This site on the N-acetyltransferase GCN5 from Paenibacillus posed a problem of mixed chemistry. Its loops and helix ends placed prolines, a valine and a leucine among polar side chains and exposed backbone, so a binder had to cover nonpolar surface while accommodating groups that normally bond to water. All structures here were modeled, and every effect on binding is a prediction drawn from them, not a measurement.

The target sequence: MDIKVRMAKKDDAFELSELFVEFIGTRSNIEKIQYQLDLLHKQPNYYVAVACLEEKVVGTAMGIVCPDIVGECQPYLLVENVVVSSVYQGSGIGKKLMNALEDFAMENLCSYIILASSKNREQAHRFYESIGYEGTKRGFIKRI

The starting binder, a 112-residue nanobody: EVQLVESGGGLVQAGGSLRLSCVASGITLSGSLNAWYRQPPGNERDWVATILGGLTSYADSVKGRFTVSRDNAKNTLYLQMNSLEPEDTATYYCWDQNSLIWGQGTLVTVSS

Modelled complex:
């Protein structure tokens, strides 16, 4: 299976909106996604990755380089919005996306990568552990 | 006002060397992550090198030929480019993470 990972472009907005239905349960605003992709493309501390199979977007993940004020003040990478199409799960797409984000972290001299996954996502937890992540922290969310 | 101003670009023959400078005003570079990017004609902007304190990283295509450095007394970021190839032809931009700003760019043309 020939999966290629690249930076998202505004023309990916429709296919991203379809992936996000699997993520949030509702349709995303395609025009706002296009606008956001154009803005984020200009900011080197953001990397919105898409995984493509024969030009079709089948997965996405986002990395954000965050400055830090602890110790040597090395930045860290925050990972959000990891979605792989349910049709293609188990095909190594998630690993390719995470590899691309890890390369991005190394390019930006990040000291670690952090992400959160819901407690009831057992398959996702096993996936992240299989690629070297540790589930030793507790995450909390508060709606504003 | 916060500004990053690149200079030092120009026309150089393959195998030659060039040193780019990026002078910051309105901010202090020494506490920030800084990077060089380049945009070849008709192509997307590519990452070249990053510096934070004593740490550096380089794109594979420039590793061993380019060196990023910073002179904190002059508040200036440098890119020393050696063994230049025609594929290095691009507009080079500096970036500062703390201020989230780009420089205006300086054109480097490498002739064969």
């Amino acid at each position: 299976m020939d999966i290629k990972v690249r930076m998202a472009k505004k023309d990916d907005a429709f296919e991203l909106s379809e992936l996000f239905v699997e993520f949030i349960g509702t349709r995303s605003n395609i025009e706002k996604i296009q606008y956001q992709l154009d803005l984020l493309h200009k900011q080197p501390n953001y990397y919105v990755a898409v995984a493509c199979l024969e030009e079709k977007v089948v997965g996405t993940a986002m990395g954000i380089v965050c400055p830090d004020i602890v110790g040597e003040c090395q930045p860290y990478l925050l990972v959000e919005n990891v979605v792989v199409s349910s049709v293609y799960q188990g095909s190594g797409i998630g690993k390719k996306l995470m590899n691309a984000l890890e390369d991005f972290a190394m390019e930006n001299l990040c000291s670690y990568i952090i992400l959160a996954s819901s407690k009831n996502r057992e398959q996702a937890h096993r996936f992240y552990e299989s690629i070297g992540y540790e589930g030793t922290k507790r995450g909390f969310i508060k709606r504003i | 006002e916060v500004q990053l101003v690149e200079s030092g670009g120009g026309l150089v023959q393959a195998g030659g060397s060039l040193r780019l400078s990026c002078v910051a005003s309105g901010i202090t570079l020494s506490g920030s992550l800084n990077a060089w990017y380049r945009q070849p004609p008709g192509n997307e902007r590519d990452w070249v090198a990053t510096i934070l304190g004593g740490l550096t990283s380089y794109a594979d295509s420039v590793k061993g030929r380019f060196t990023v450095s910073r002179d904190n007394a002059k508040n200036t970021l440098y890119l020393q480019m050696n063994s230049l190839e025609p594929e290095d032809t691009a507009t080079y931009y500096c970036w500062d993470q703390n201020s989230l700003i780009w420089g205006q760019g300086t054109l480097v043309t490498v002739s064969s």

Positions are numbered sequentially along each chain, not by an antibody scheme. Each round was compared with the parent sequence, the best design up to that point.

The first round made two changes in CDR2, L52→F/L55→Q. L52 had rested against the target's Q74 and P75, and L55 against its Q74 and L109. The pair outperformed the start in silico and was kept. F52 extended the packing to target C73, while Q55 formed a hydrogen bond to Q74 and stayed against L109. A broader ring and a polar partner for glutamine were both plausible gains, but their shares could not be separated.

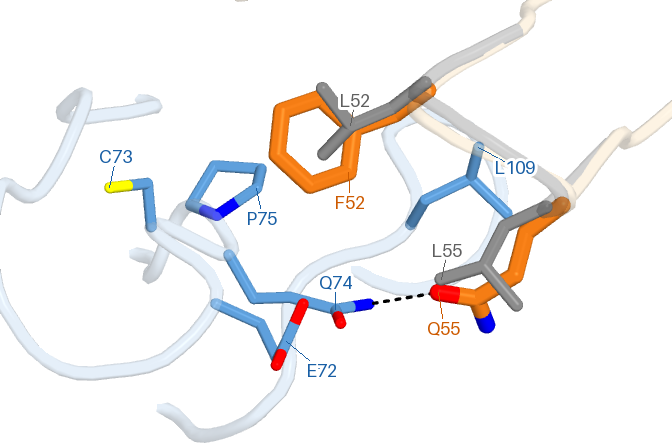
L52→F/L55→Q near target C73, Q74, P75 and L109, with old side chains gray, new ones orange and target residues blue. In every panel, a dashed line is a polar contact in that particular model; the description keeps to bonds found in a majority of the models.

S57→A, also in CDR2, removed a hydroxyl from a residue that had been hydrogen-bonded to the backbone of target E107. The predicted effect was positive, and alanine joined the parent sequence. The bond was gone, and A57 lay against target L109 instead. A small nonpolar contact was apparently worth more here than a hydrogen bond that water could also supply.

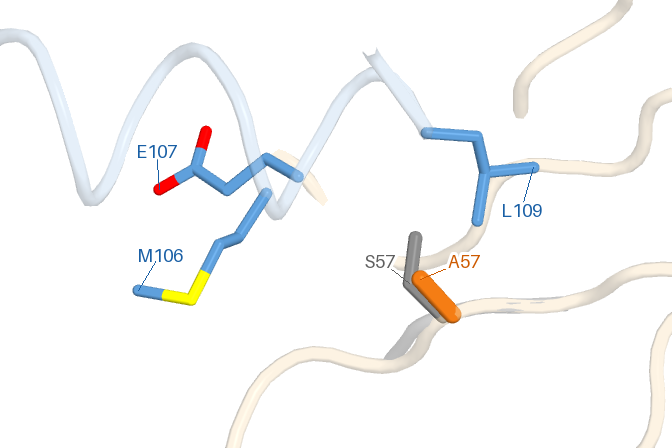
S57→A beside target M106, E107 and L109.

Next came W95→L in CDR3, where tryptophan had covered the target's P44 and N45. This variant was predicted to bind far worse. It yielded no reliable model of the complex, although leucine plausibly lacked the broad, flat face that stacks well on proline.

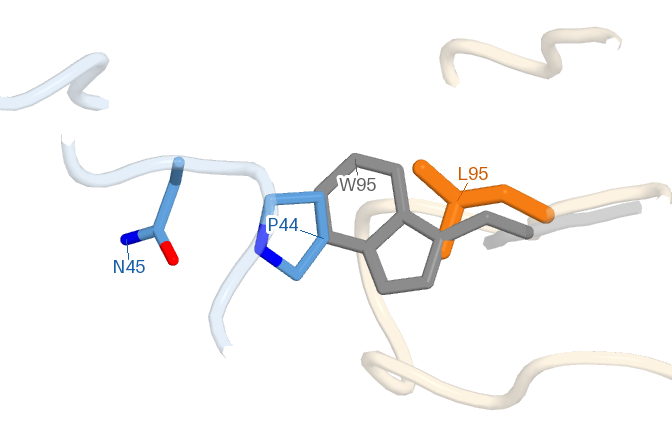
W95→L next to target P44 and N45.

W95→H offered the same target residues, P44 and N45, a smaller aromatic ring. It underperformed heavily in silico, and the binder could not be placed with confidence. Histidine retained a ring and an NH group, which suggested that tryptophan's size or hydrophobicity mattered.

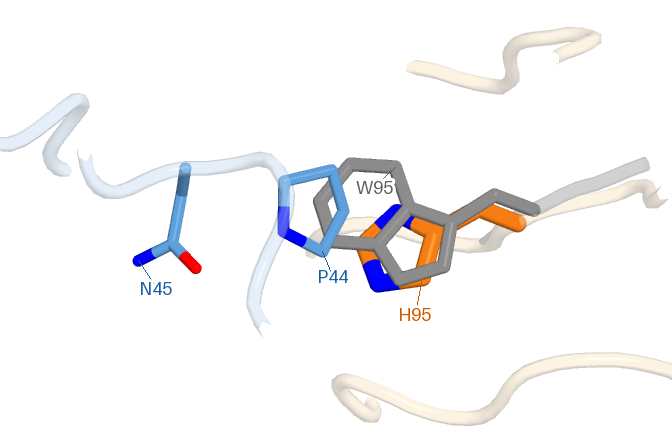
W95→H with target P44 and N45.

L33→I/W95→F combined a change in CDR1, where leucine had touched target N108, with another replacement of the tryptophan over P44 and N45. The result was far inferior by the score, with no dependable binding geometry. This fitted a need for the full indole, though the isoleucine could also have contributed.

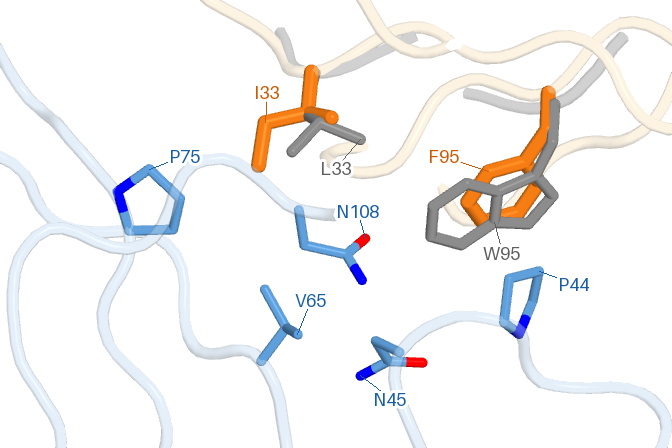
L33→I/W95→F among target P44, N45, P75 and N108.

In F52→I/T56→V, the CDR2 ring lying on target C73, Q74 and P75 was replaced along with a threonine that only grazed L109. The predicted effect was strongly negative. No convincing complex emerged. Losing the ring was the likelier cause, since it had made more contact, but neither change was tested alone.

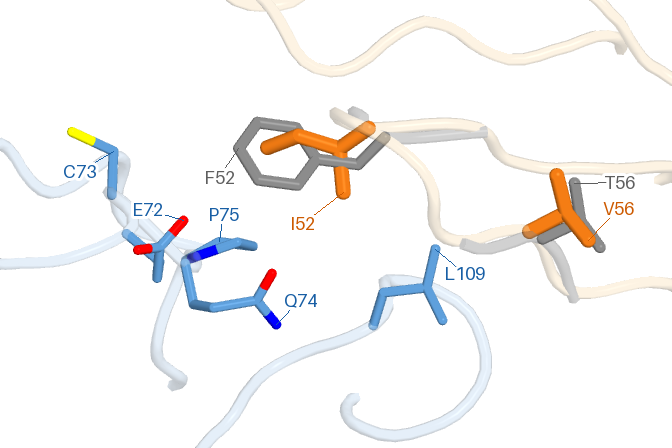
F52→I/T56→V near target C73, Q74, P75 and L109.

L100→F enlarged a CDR3 residue that had just brushed target N45. The variant was predicted to bind worse, even though F100 packed more fully against N45. The contacts did not explain the loss, though an aromatic ring may gain little from covering a polar amide.

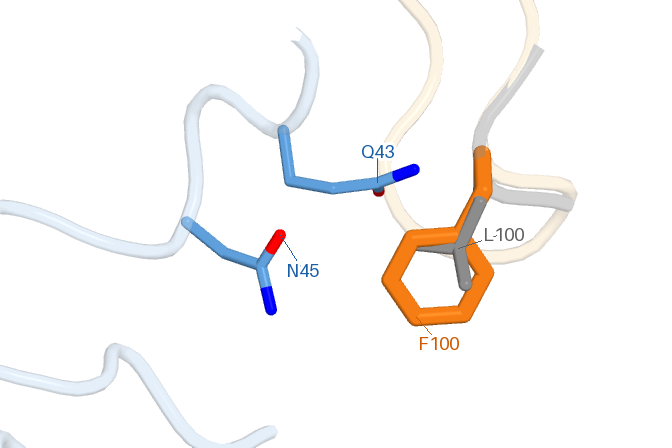
L100→F beside target Q43 and N45.

The next round, L33→G/Q97→Y, removed the side chain touching target N108 and enlarged a CDR3 glutamine that had lightly met N45, V65 and P67. By the score it was far inferior, and its placement on the target was uncertain. Glycine might have left a gap or loosened CDR1, or tyrosine might have been too bulky.

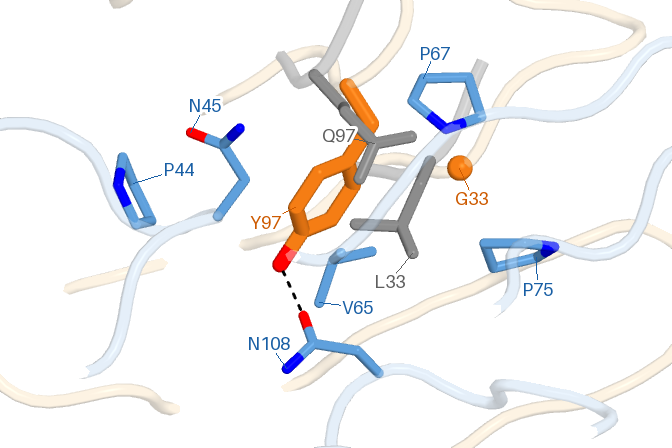
L33→G/Q97→Y amid target N45, V65, P67, P75 and N108.

F52→G, made alone, stripped away the side chain that covered target C73, Q74 and P75. It underperformed the parent sequence by a wide margin in silico. G52 kept only a faint contact with target L109. Elsewhere, binder L33 gained contact with P75, while binder R45 lost its hydrogen bond to the backbone of target H41. The ring thus seemed to supply packing and perhaps to hold the whole nanobody in position.

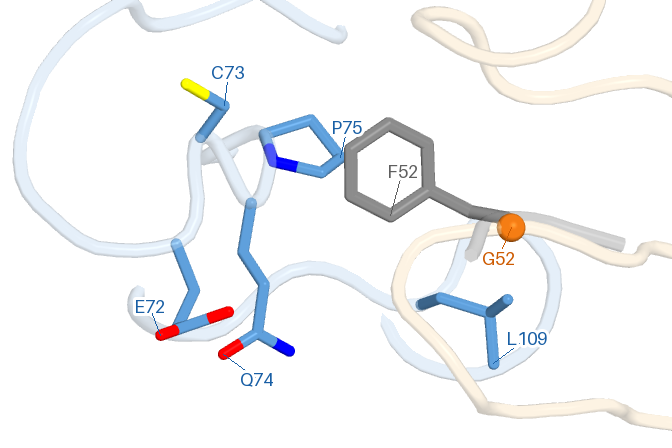
F52→G facing target C73, Q74, P75 and L109.

F52→L/A57→M exchanged the ring on target C73, Q74 and P75 for the original leucine and lengthened the alanine on L109. Predicted binding was much worse. L52 retained Q74 and P75 but no longer reached C73, and M57 found no partner beyond L109. Reduced coverage at 52, crowding at 57, or both could have been responsible.

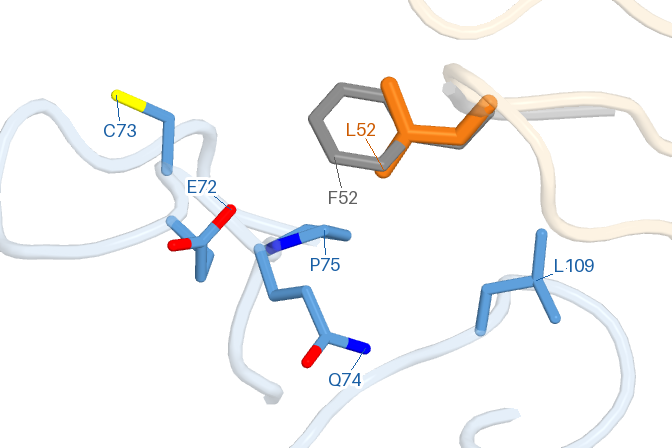
F52→L near target C73, Q74 and P75.

With T50→V, a methyl replaced the hydroxyl of a CDR2 threonine that had bonded to the backbone of target E107 and leaned on L109. The predicted effect was sharply negative, and no trustworthy pose was found. Because valine has nearly the same shape, the lost hydrogen bond was the likely cause. Binder positions 50 and 57 had bonded to the same target residue, yet only 57 tolerated losing its hydroxyl.

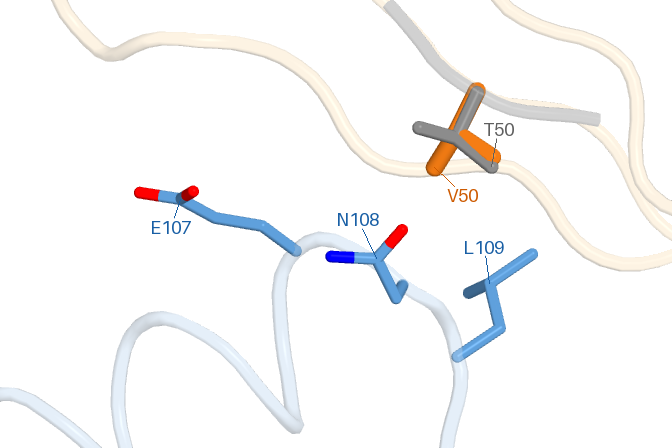
T50→V beside target E107, N108 and L109.

I51→T/L100→F altered two binder residues at the margin, one in CDR2 skimming target L109 and the other skimming N45. The combination was inferior by the score. T51 remained peripheral and F100 again pressed against N45. As in the earlier round with L100→F alone, the added contact brought no benefit, and threonine did not rescue it.

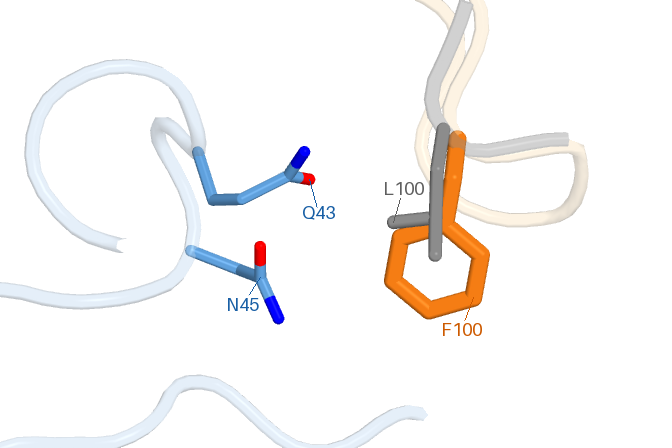
L100→F with target Q43 and N45.

Q97→L put a nonpolar side chain of similar size in place of the CDR3 glutamine that had been loosely touching target N45, V65 and P67. This design was predicted to bind far better and became the parent sequence. L97 settled against those residues and reached P75 too. Binder L33 also gained P75, and binder T50 gained N108. Leucine probably filled a largely hydrophobic recess that had suited an amide poorly, drawing the neighboring loops closer.

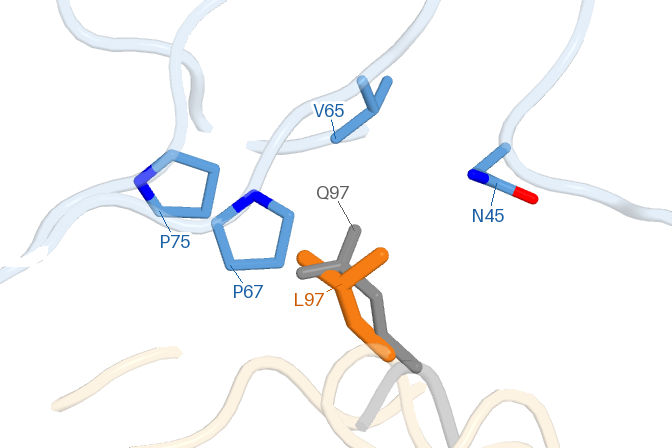
Q97→L among target N45, V65, P67 and P75.

L33→P then changed the CDR1 leucine, which by now touched both P75 and N108 on the target. It underperformed in silico. P33 held on to P75 but lost N108, so proline was probably too short to span the two, and it may also have strained the binder's backbone.

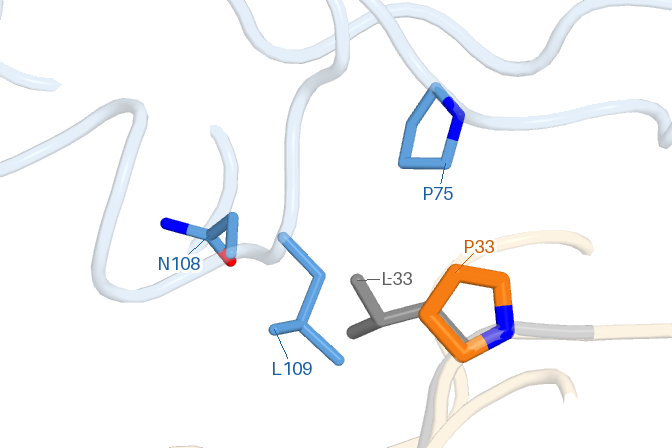
L33→P near target P75, N108 and L109.

F52→I/T56→I placed isoleucines at the position covering target C73, Q74 and P75 and at the one on the edge of L109. The pair proved far inferior by the score. I52 touched P75 and L109 but not C73 or Q74, I56 stayed marginal, and binder L33 and L97 both lost P75. A side chain branched close to the backbone at 52 may have displaced the target loop, although the change at 56 could not be excluded.

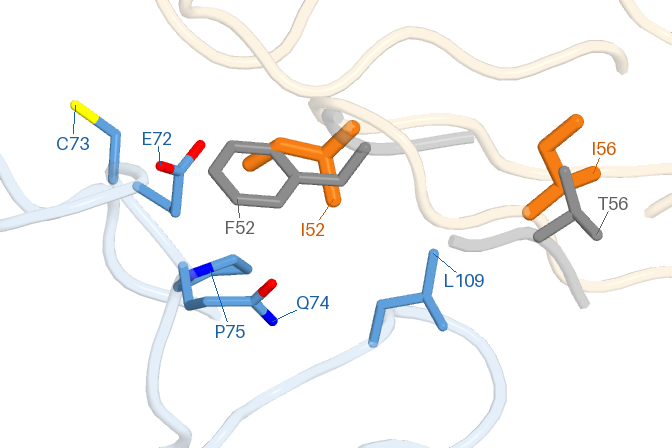
F52→I/T56→I beside target C73, Q74, P75 and L109.

L97→I moved the branch point of the side chain lying against target N45, V65, P67 and P75. The predicted effect was negative. I97 kept only V65 and P67, and binder L33 lost P75 as well. Since the two residues are isomers, the recess appeared to select for shape as well as hydrophobicity.

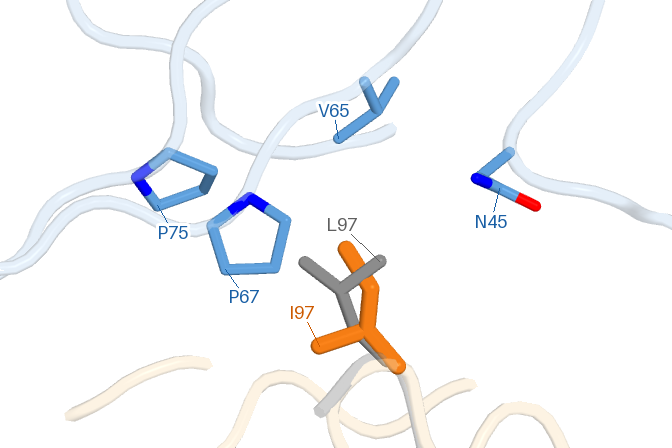
L97→I with target N45, V65, P67 and P75.

The best design overall carried L52→F/L55→Q/S57→A/Q97→L. It was predicted to bind far better than the start, with a confidently modeled interface.

Its sequence: EVQLVESGGGLVQAGGSLRLSCVASGITLSGSLNAWYRQPPGNERDWVATIFGGQTAYADSVKGRFTVSRDNAKNTLYLQMNSLEPEDTATYYCWDLNSLIWGQGTLVTVSS

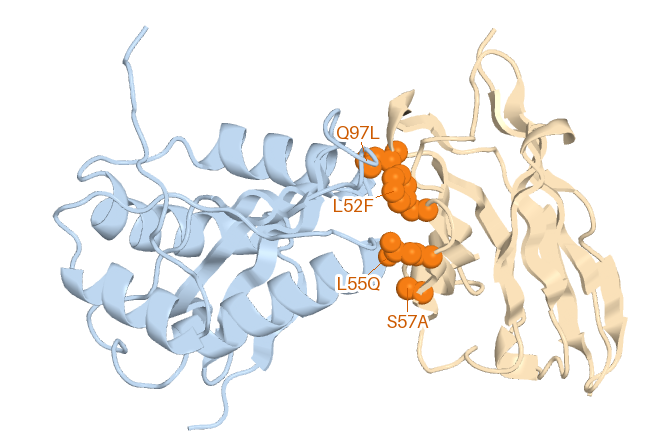
The final complex, with the target pale blue, the binder pale orange and side chains that differ from the start as orange spheres.

For this target, the predictions favored closely fitted cover over the prolines. That meant tryptophan at binder position 95 on target P44 and N45, phenylalanine at 52 along C73 to P75, and leucine at 97 in the recess by V65 and P67. Leucine at 33 bridged P75 and N108. Around the target's E107 and L109, they favored threonine at binder position 50 to bond with the backbone and alanine at 57 for compact packing. Glutamine at 55 bonded to target Q74, though its benefit was never isolated. The binder's framework also took part but went untested, with Y37 on target P44, W47 on E107, and E44 and R45 bonded to H41.

The predictions argued against smaller side chains at binder positions 52 and 95, loss of the hydroxyl at 50, proline at 33, glutamine or isoleucine at 97, and phenylalanine at 100. Added nonpolar surface was favored where it fitted the target's own nonpolar residues, and not where it mainly covered a polar side chain at the rim.